Client: Here is the target, the bacterial co-chaperonin GroES: MNLRPLHDRVIVKRLENETKTASGIVIPENAAEKPDQGEVLAVGPGKKNDKGEVIALNVKVGDRVLFGKYSGQTVKVHGDELLVMKEDDLFAVVEK

And here is the starting antibody Fv: VH: QITLKESGPTLVKPTQTLTLTCTVSGFSLTSYEIHWIRQPPGKALEWLGVIFLSGDTKYNAAFMSRLTITKDNSKNQVVLTMNNMDPVDTATYYCARGGLITSSLDYWGQGTLVTVSS VL: DIQMTQSPSSLSASVGDRVTITCKASQDIGDALAWYQQKPGKAPKLLIYDASTRFTGVPDRFSGSGYGTDFTFTISSLQPEDIATYFCQQIEELPLTFGQGTKLEIK

In silico complex, binder last:
């Protein structure tokens, strides 16, 4: 199922931290302190300013984003948990 | 220096609305979420709710029917409003900053005791 | 909701003693646990997050351990300024929930 976010909303799939392996071994200790991460699956058209102009989002589909653990609203889509978030609740895009 | 300070009335009558203001310094409300917590005398701390960077909120279900959290980023203020106060709501009320890395309440205000009585 | 059960409720110890406080979660929370110090009439202070990681500026004598449901907070050598109430908090999910606290006194 595809979700089409409205306004300044973003659909995010939460990613597991890469600090654990299938065997349960923890990768180096400093990696466990990273904020929650997710992949952007969809972006809304943007938010209107006071003049009625649509200001597009700064994030795009495919971006890896950082956000607070409790932010966003969880929706279940055919067994997958996705987050509906406002762009303002995203801290950063991970650059590679 | 990171600080949070709660202000508002210390005595409220039953059925009245409590309004508390948390004034923050040393960080931006556009970068950190703010939580409200209370502690009834002699009892454990109770989480009330959170306001996020965007202004969206989440509330403890036990309080959500009478609880509103708002903020004004330019004034560095977060406001707790709780309707229909009752003597059991007597508690010390705290605001606290949610840490990005810690996912914990890394800095707290000093708290303000609110007494609800006739 | 996740319930946090803390023990003991109070503890008396001498300067230099090793102090241990425990916290049990009603369900598996992995390492999502924080410890706080609250001195009388003062705001709580974050000491430990993610069960074992010391927050900035926290002295080495404070430590935490545990995973899943059983957690331990330790003061390796009690100092006079450590008189406080200590409490745990789960940081796994909302609503955030707290232990009832352990009041620590010096003999």
């Amino acid at each position: 199922m595809n979700l089409r976010p409205l306004h300044d909303r973003v659909i995010v799939k939460r990613l597991e931290n890469e600090t654990k392996t299938a065997s349960g071994i923890v990768i180096p200790e400093n990696a466990a302190e990273k904020p929650d991460q997710g992949e952007v699956l969809a972006v809304g058209p943007g938010k209107k300013n006071d003049k009625g102009e649509v200001i597009a989002l700064n994030v795009k589909v495919g971006d890896r984003v950082l956000f607070g653990k409790y932010s966003g609203q969880t929706v279940k889509v055919h067994g997958d948990e996705l987050l509906v978030m406002k762009e303002d609740d995203l801290f950063a895009v991970v650059e590679k | 220096q990171i600080t949070l300070k709660e202000s508002g009335p210390t005595l409220v009558k039953p059925t009245q609305t409590l309004t508390l203001t948390c004034t923050v310094s040393g960080f931006s409300l556009t970068s950190y979420e703010i939580h409200w917590i209370r502690q009834p005398p002699g009892k454990a701390l109770e989480w009330l709710g959170v306001i996020f960077l965007s202004g969206d909120t989440k509330y403890n279900a036990a309080f959500m029917s009478r609880l509103t959290i708002t903020k004004d980023n330019s004034k560095n203020q977060v406001v707790l409003t709780m309707n229909n106060m009752d003597p059991v709501d007597t508690a010390t009320y705290y605001c606290a900053r949610g840490g990005l890395i810690t996912s914990s309440l890394d800095y707290w205000g000093q708290g303000t005791l609110v007494t609800v009585s006739s | 909701d996740i319930q946090m059960t803390q023990s003991p409720s109070s503890l008396s110890a001498s300067v230099g003693d090793r102090v241990t406080i425990t916290c049990k979660a009603s369900q598996d929370i992995g390492d999502a646990l924080a410890w706080y110090q609250q001195k009388p009439g003062k705001a709580p202070k974050l000491l430990i997050y993610d069960a074992s990681t010391r927050f900035t500026g926290v002295p080495d004598r404070f430590s935490g351990s545990g995973y899943g449901t059983d957690f331990t907070f330790t003061i390796s050598s009690l100092q006079p300024e450590d008189i406080a109430t200590y409490f745990c908090q789960q940081i796994e999910e909302l609503p955030l929930t707290f232990g009832q606290g352990t009041k620590l006194e010096i003999k």

Where do they meet?

Consultant: The site spans target loop residues 32 to 36 and 67 to 72, strand residues Q73, K86 and F91, and helical D88 and D89. CDR-H2 faces K86 and D89, CDR-H3 lies against P35 and F91, and both join CDR-L3 around Y70. Every structure and outcome here is computed, not measured. Numbering is sequential along each chain; binder residues carry VH or VL, and unprefixed residues are the target's.

Client: The first mutant pairs VH S103A with VL I91Y. The serine rests against K69 and has a backbone hydrogen bond to Y70, while the isoleucine's backbone bonds to both. Would the pair help or hurt?

Consultant: Hurt, badly, in the prediction. The pose shifts, the alanine only grazes Y70, and the tyrosine keeps just the Y70 bond, though VL E92 gains a backbone bond to K69. Either mutation could be responsible. The start remains the incumbent, our best design so far.

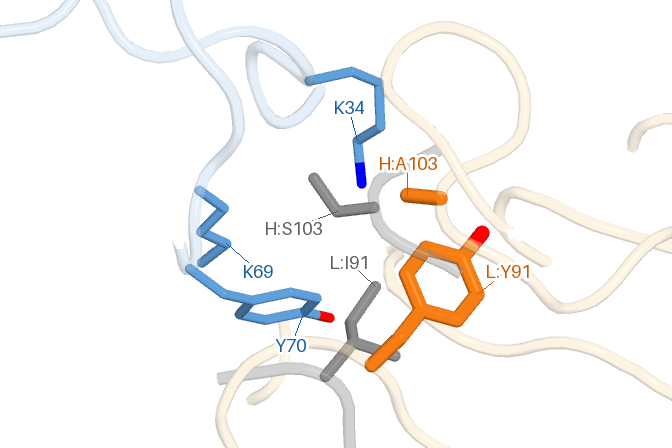
VL I91Y and VH S103A near target K34, K69 and Y70, with old side chains gray, new ones orange and target residues blue. Dashes in these pictures mark polar contacts in a single prediction; a bond that most other predictions lack is treated as absent in the text.

Client: VH D56 lies against K86 and forms a salt bridge with it, but sits near the like-charged D89. Is VH D56Y enhancing, neutral or detrimental for affinity?

Consultant: Strongly detrimental, as modelled. No reliable pose emerges, so there are no new contacts to read. A bulky ring may simply not fit beside K86.

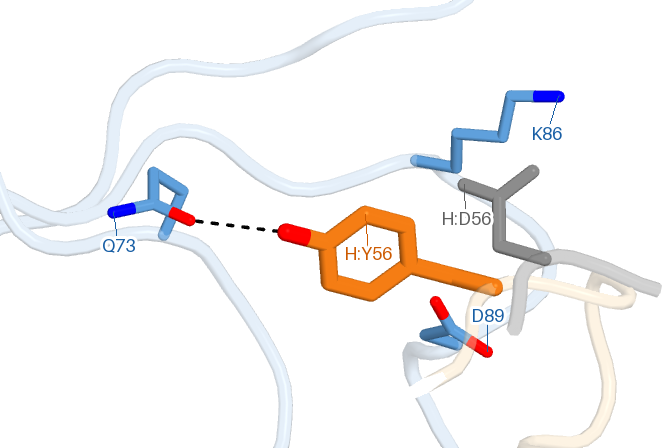
VH D56Y with target Q73, K86 and D89.

Client: VH K58 hydrogen-bonds to the backbone of Y70 and G72. Is VH K58R predicted to improve on the incumbent?

Consultant: No, a step backward. Arginine keeps only the G72 bond. The charge is unchanged, so lysine's compact tip probably bridges the two backbone groups better than a broad guanidinium does.

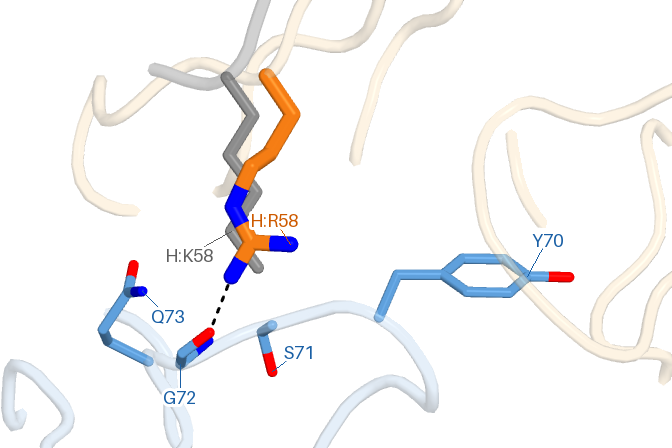
VH K58R with target Y70, S71, G72 and Q73.

Client: VH F52 presses against Y70 and S71. Would VH F52R help or hurt?

Consultant: It is predicted to hurt severely, and the antibody cannot be placed with confidence. This patch seems to prefer a flat, nonpolar ring to a flexible, charged chain.

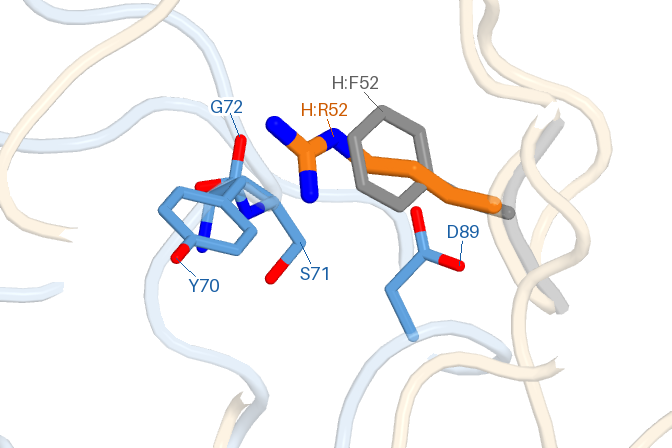
VH F52R laid onto the earlier design's pose, with target Y70, S71, G72 and D89.

Client: In CDR-H3, VH I101 contacts target E33 and P35. How would you classify VH I101F?

Consultant: Neutral for predicted affinity, so isoleucine stays. Phenylalanine holds P35 but lets go of E33. The position apparently accepts a larger hydrophobic group without profiting from it.

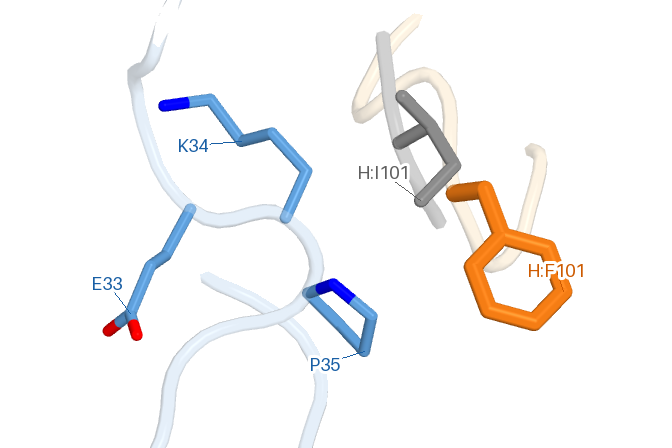
VH I101F with target E33, K34 and P35.

Client: VH G98 has no steady target contact, and VL I91 has those backbone bonds to K69 and Y70. Is VH G98L with VL I91K expected to be an improvement?

Consultant: Yes, and both enter the incumbent. Leucine now nestles against Y70, while lysine keeps only the Y70 backbone bond. VH L100 loses P35, and VH S103 loses its bond to Y70. Added nonpolar contact with Y70 plausibly outweighs those losses, but neither mutation can be credited alone.

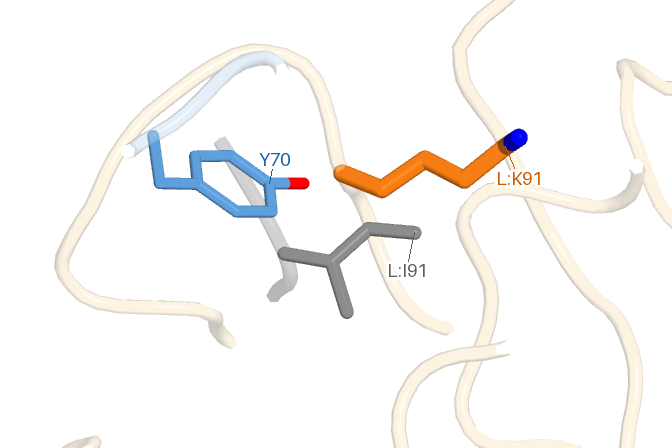
VL I91K with target Y70.

Client: VH S54 touches K86 and hydrogen-bonds to D89 through both backbone and side chain. VL E93 only brushes Y70. Would VH S54D plus VL E93F help or hurt?

Consultant: Hurt greatly, by the prediction, leaving no trustworthy pose. I suspect the aspartate, which replaces a hydrogen-bond donor with a negative charge beside D88 and D89, though this pair cannot establish that.

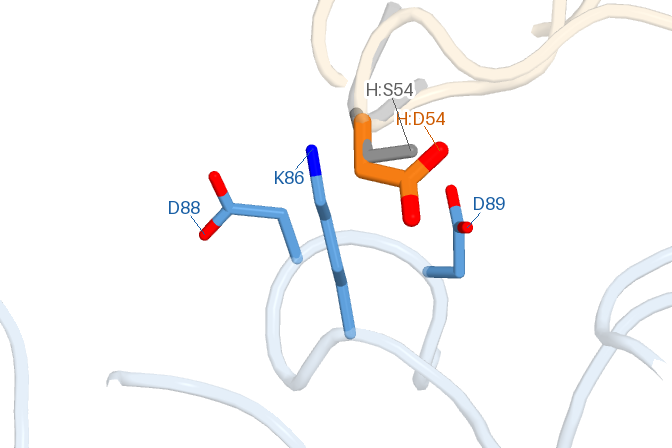
VH S54D laid onto the earlier design's pose, with target K86, D88 and D89.

Client: VH L98 and VL L94 both lean on Y70. Is VH L98T with VL L94F enhancing, neutral or detrimental?

Consultant: Highly detrimental, as computed, with no dependable placement. Threonine may cover too little of Y70, phenylalanine may crowd it, or both.

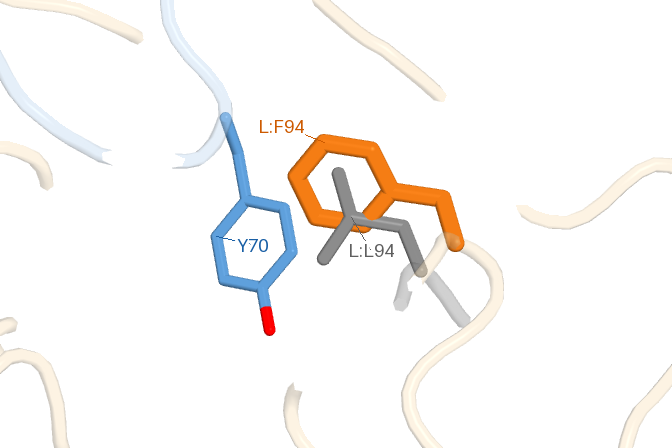
VL L94F with target Y70.

Client: Back to VH S54, which touches K86 and bonds to D89. Is VH S54R predicted to beat the incumbent?

Consultant: No, a long step backward, and the binding geometry becomes uncertain. A positive charge looks attractive beside two aspartates, but the spot probably needs serine's small size and short-reaching hydroxyl.

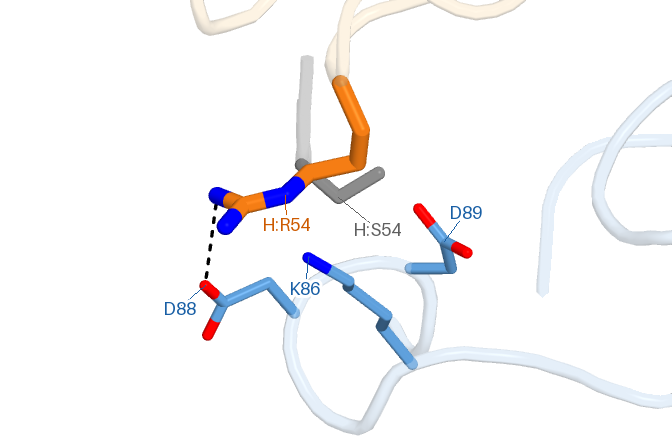
VH S54R with target K86, D88 and D89.

Client: VH L100 sits against F91. Would VH L100Y help or hurt?

Consultant: Neither, really, in the prediction, so leucine stays. Tyrosine reaches both P35 and F91, and VL K91 gains a backbone bond to K69, but VL D50 comes near the like-charged target E33. Those effects may cancel.

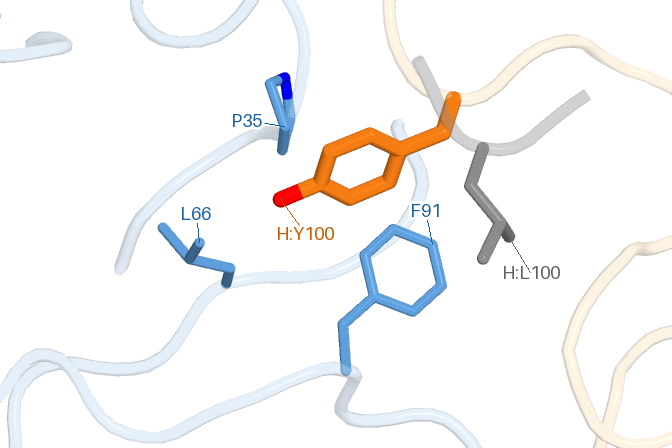
VH L100Y with target P35, L66 and F91.

Client: VH D56 still pairs with K86, close to D89. How would you classify VH D56T?

Consultant: Neutral, as modelled, and it is not kept. Threonine stays against K86, shedding both the salt bridge and the repulsion from D89, perhaps an even trade. That suggests tyrosine's trouble here comes from bulk more than lost charge.

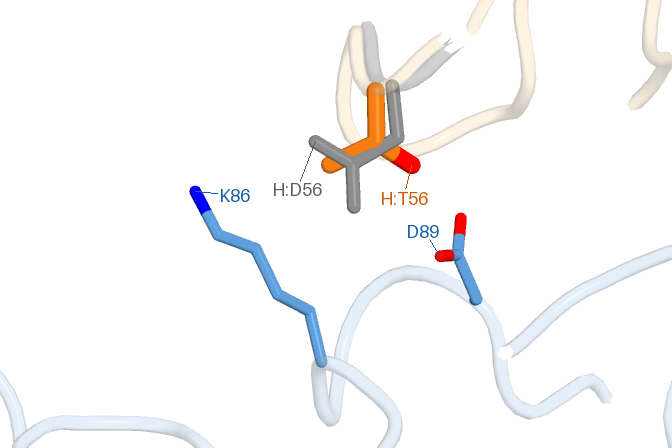
VH D56T with target K86 and D89.

Client: VH F52M replaces the ring that meets Y70 and S71. Is that a predicted improvement?

Consultant: No, a large step backward. Methionine touches the same residues, and VH L53 even adds contact with D89, so the contacts do not explain it. Taken with the arginine mutant, it hints that a rigid aromatic face matters.

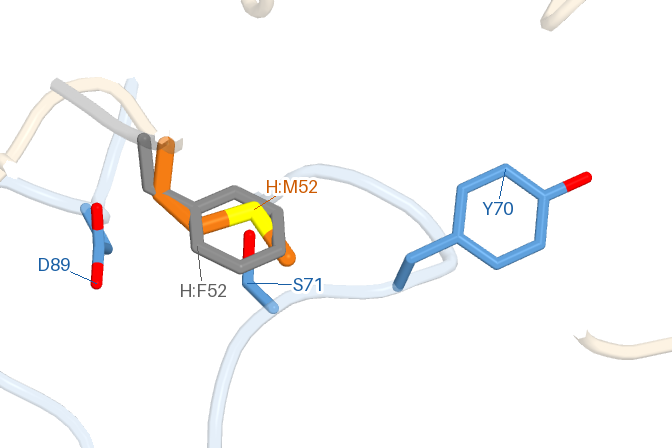
VH F52M with target Y70, S71 and D89.

Client: In CDR-L1, VL A32 only skims K69. Would VL A32E help or hurt?

Consultant: Help, according to the prediction, and it joins the incumbent. Glutamate also makes only glancing contact with K69, so no new bond accounts for the gain. Longer-range attraction to the lysine is one possibility.

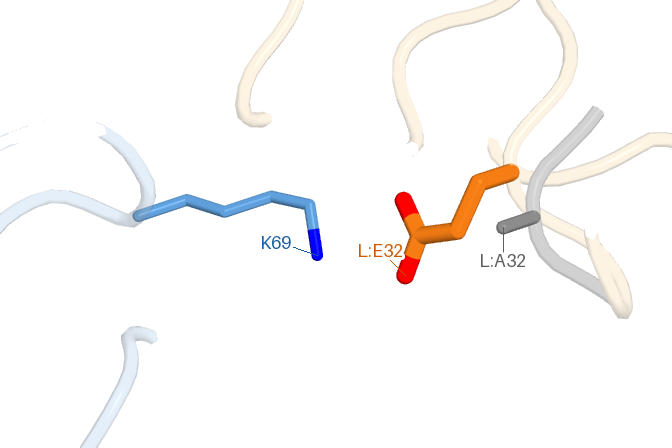
VL A32E with target K69.

Client: VL K91 has a backbone bond to Y70. Is VL K91Y enhancing, neutral or detrimental?

Consultant: Sharply detrimental to predicted affinity. The bond survives and VL D31 gains a salt bridge with K34, but VH L98 comes off Y70. The ring may disturb the fit around Y70, which could also contribute to the first mutant's result.

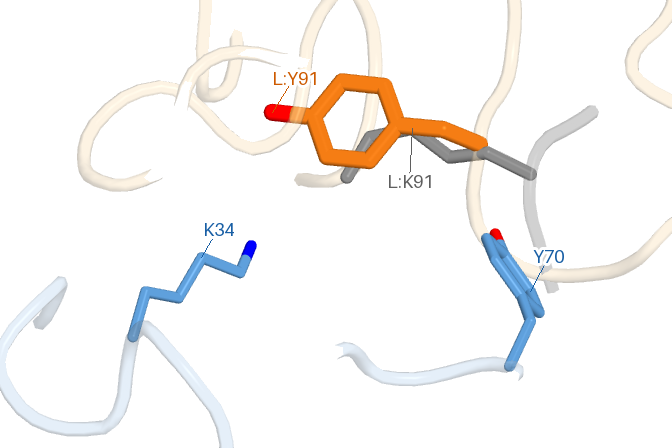
VL K91Y with target K34 and Y70.

Client: VH G99, in CDR-H3, makes no lasting contact with the target. Is VH G99D expected to improve on the incumbent?

Consultant: Yes, an improvement, and it is carried forward. Aspartate has no steady contact either, but VH S103 settles against K69 while VH L53 leaves F91. The effect looks indirect; replacing a flexible glycine may restrain the loop in a useful shape.

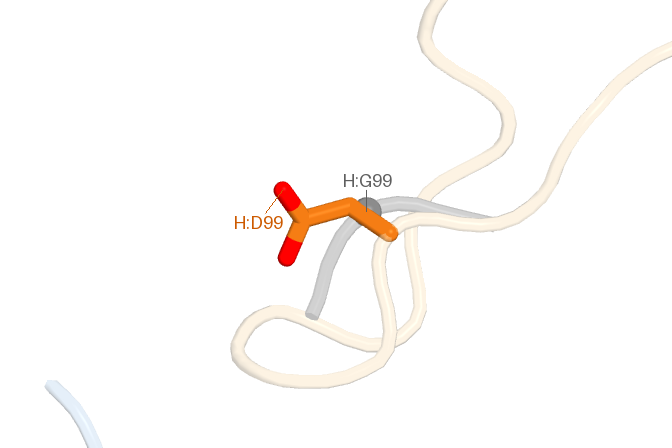
VH G99D, with no target residue close enough to be drawn.

Client: VL E93 just grazes Y70. Would VL E93F alone help or hurt?

Consultant: Neither, really, as computed, so glutamate stays. Phenylalanine finds no stable contact, although VH H35 now meets Y70. This tolerance points further toward VH S54D as the problem in the earlier pair, allowing for the changed background.

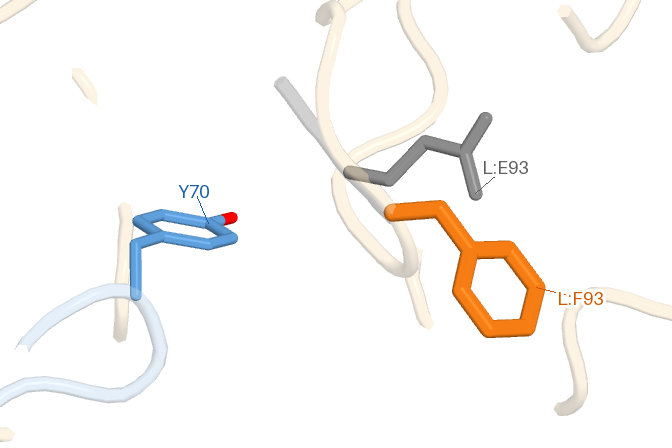
VL E93F with target Y70.

Client: VH L98 rests on Y70, and VL K91 bonds to it through the backbone. How would you classify VH L98G with VL K91D?

Consultant: Detrimental, in the prediction. Glycine gives up Y70, and VH S54 loses a contact with D88. Yet aspartate makes backbone bonds to K69 and Y70, and K69 gains a salt bridge from VL E32 and a backbone bond from VL E92. These polar links may not repay the lost nonpolar packing, though the two mutations are not separated.

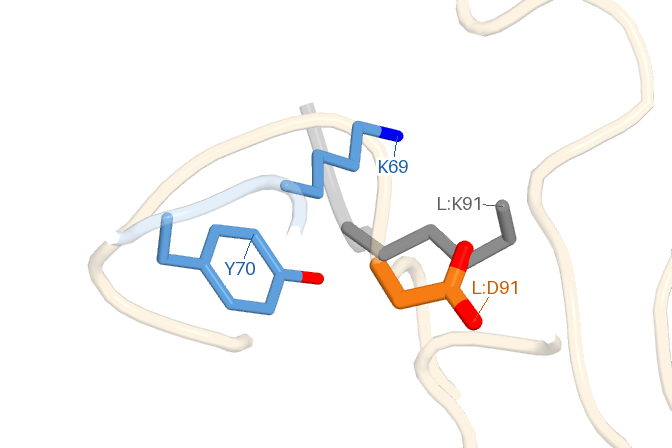
VL K91D with target K69 and Y70.

Client: In CDR-H1, VH E33 lightly touches G68 and Y70. Is VH E33D a predicted improvement?

Consultant: No, roughly equal, and the incumbent stands. The shorter acid has no steady contact, while VH L53 picks up contact with D89 and VH L100 with G68. The glutamate's light touch probably contributes little.

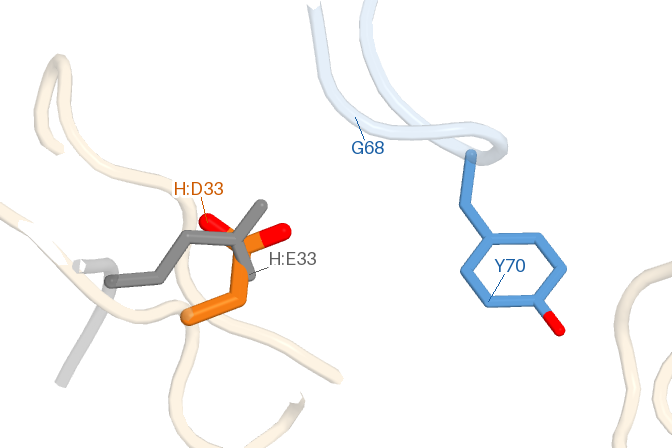
VH E33D with target G68 and Y70.

Client: Which design comes out best overall?

Consultant: The one carrying VH G98L, VH G99D, VL A32E and VL I91K. It is predicted to bind far better than the start, with a confidently modelled interface: VH: QITLKESGPTLVKPTQTLTLTCTVSGFSLTSYEIHWIRQPPGKALEWLGVIFLSGDTKYNAAFMSRLTITKDNSKNQVVLTMNNMDPVDTATYYCARLDLITSSLDYWGQGTLVTVSS VL: DIQMTQSPSSLSASVGDRVTITCKASQDIGDELAWYQQKPGKAPKLLIYDASTRFTGVPDRFSGSGYGTDFTFTISSLQPEDIATYFCQQKEELPLTFGQGTKLEIK

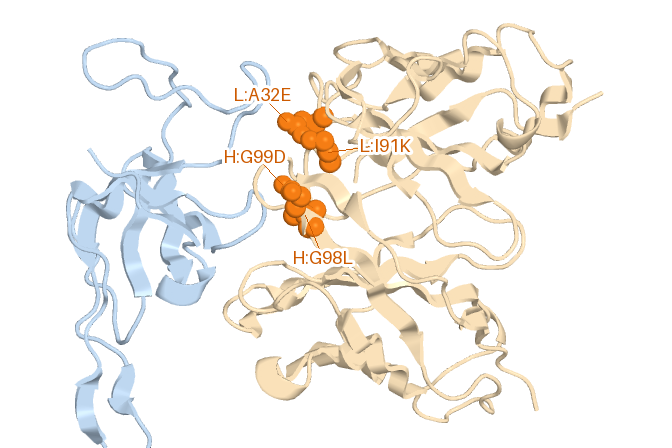
The whole final complex, target pale blue and binder pale orange, with side chains that differ from the start as orange spheres.

Client: So what does this target want from a binder?

Consultant: The predictions favor surrounding Y70 with an aromatic ring at VH 52 and leucines at VH 98, VL 94 and VL 96. Lysine suits VH 58, where it bridges the backbone of Y70 and G72. It also serves at VL 91, although its benefit there is not separated from that of VH L98.

At K86 and D89, they favor a small hydrogen-bond donor, serine, at VH 54 and a compact residue, aspartate or threonine, at VH 56. Hydrophobic side chains at VH 100 and VH 101 cover F91 and P35, with no gain from the aromatics tried. Acidic residues at VL 32 and VH 99 are favored despite little or no direct contact.

They disfavor tyrosine at VH 56 or VL 91, arginine or methionine at VH 52, arginine at VH 58, and arginine or probably aspartate at VH 54. They also caution against giving up close packing around Y70 in exchange for extra polar contacts.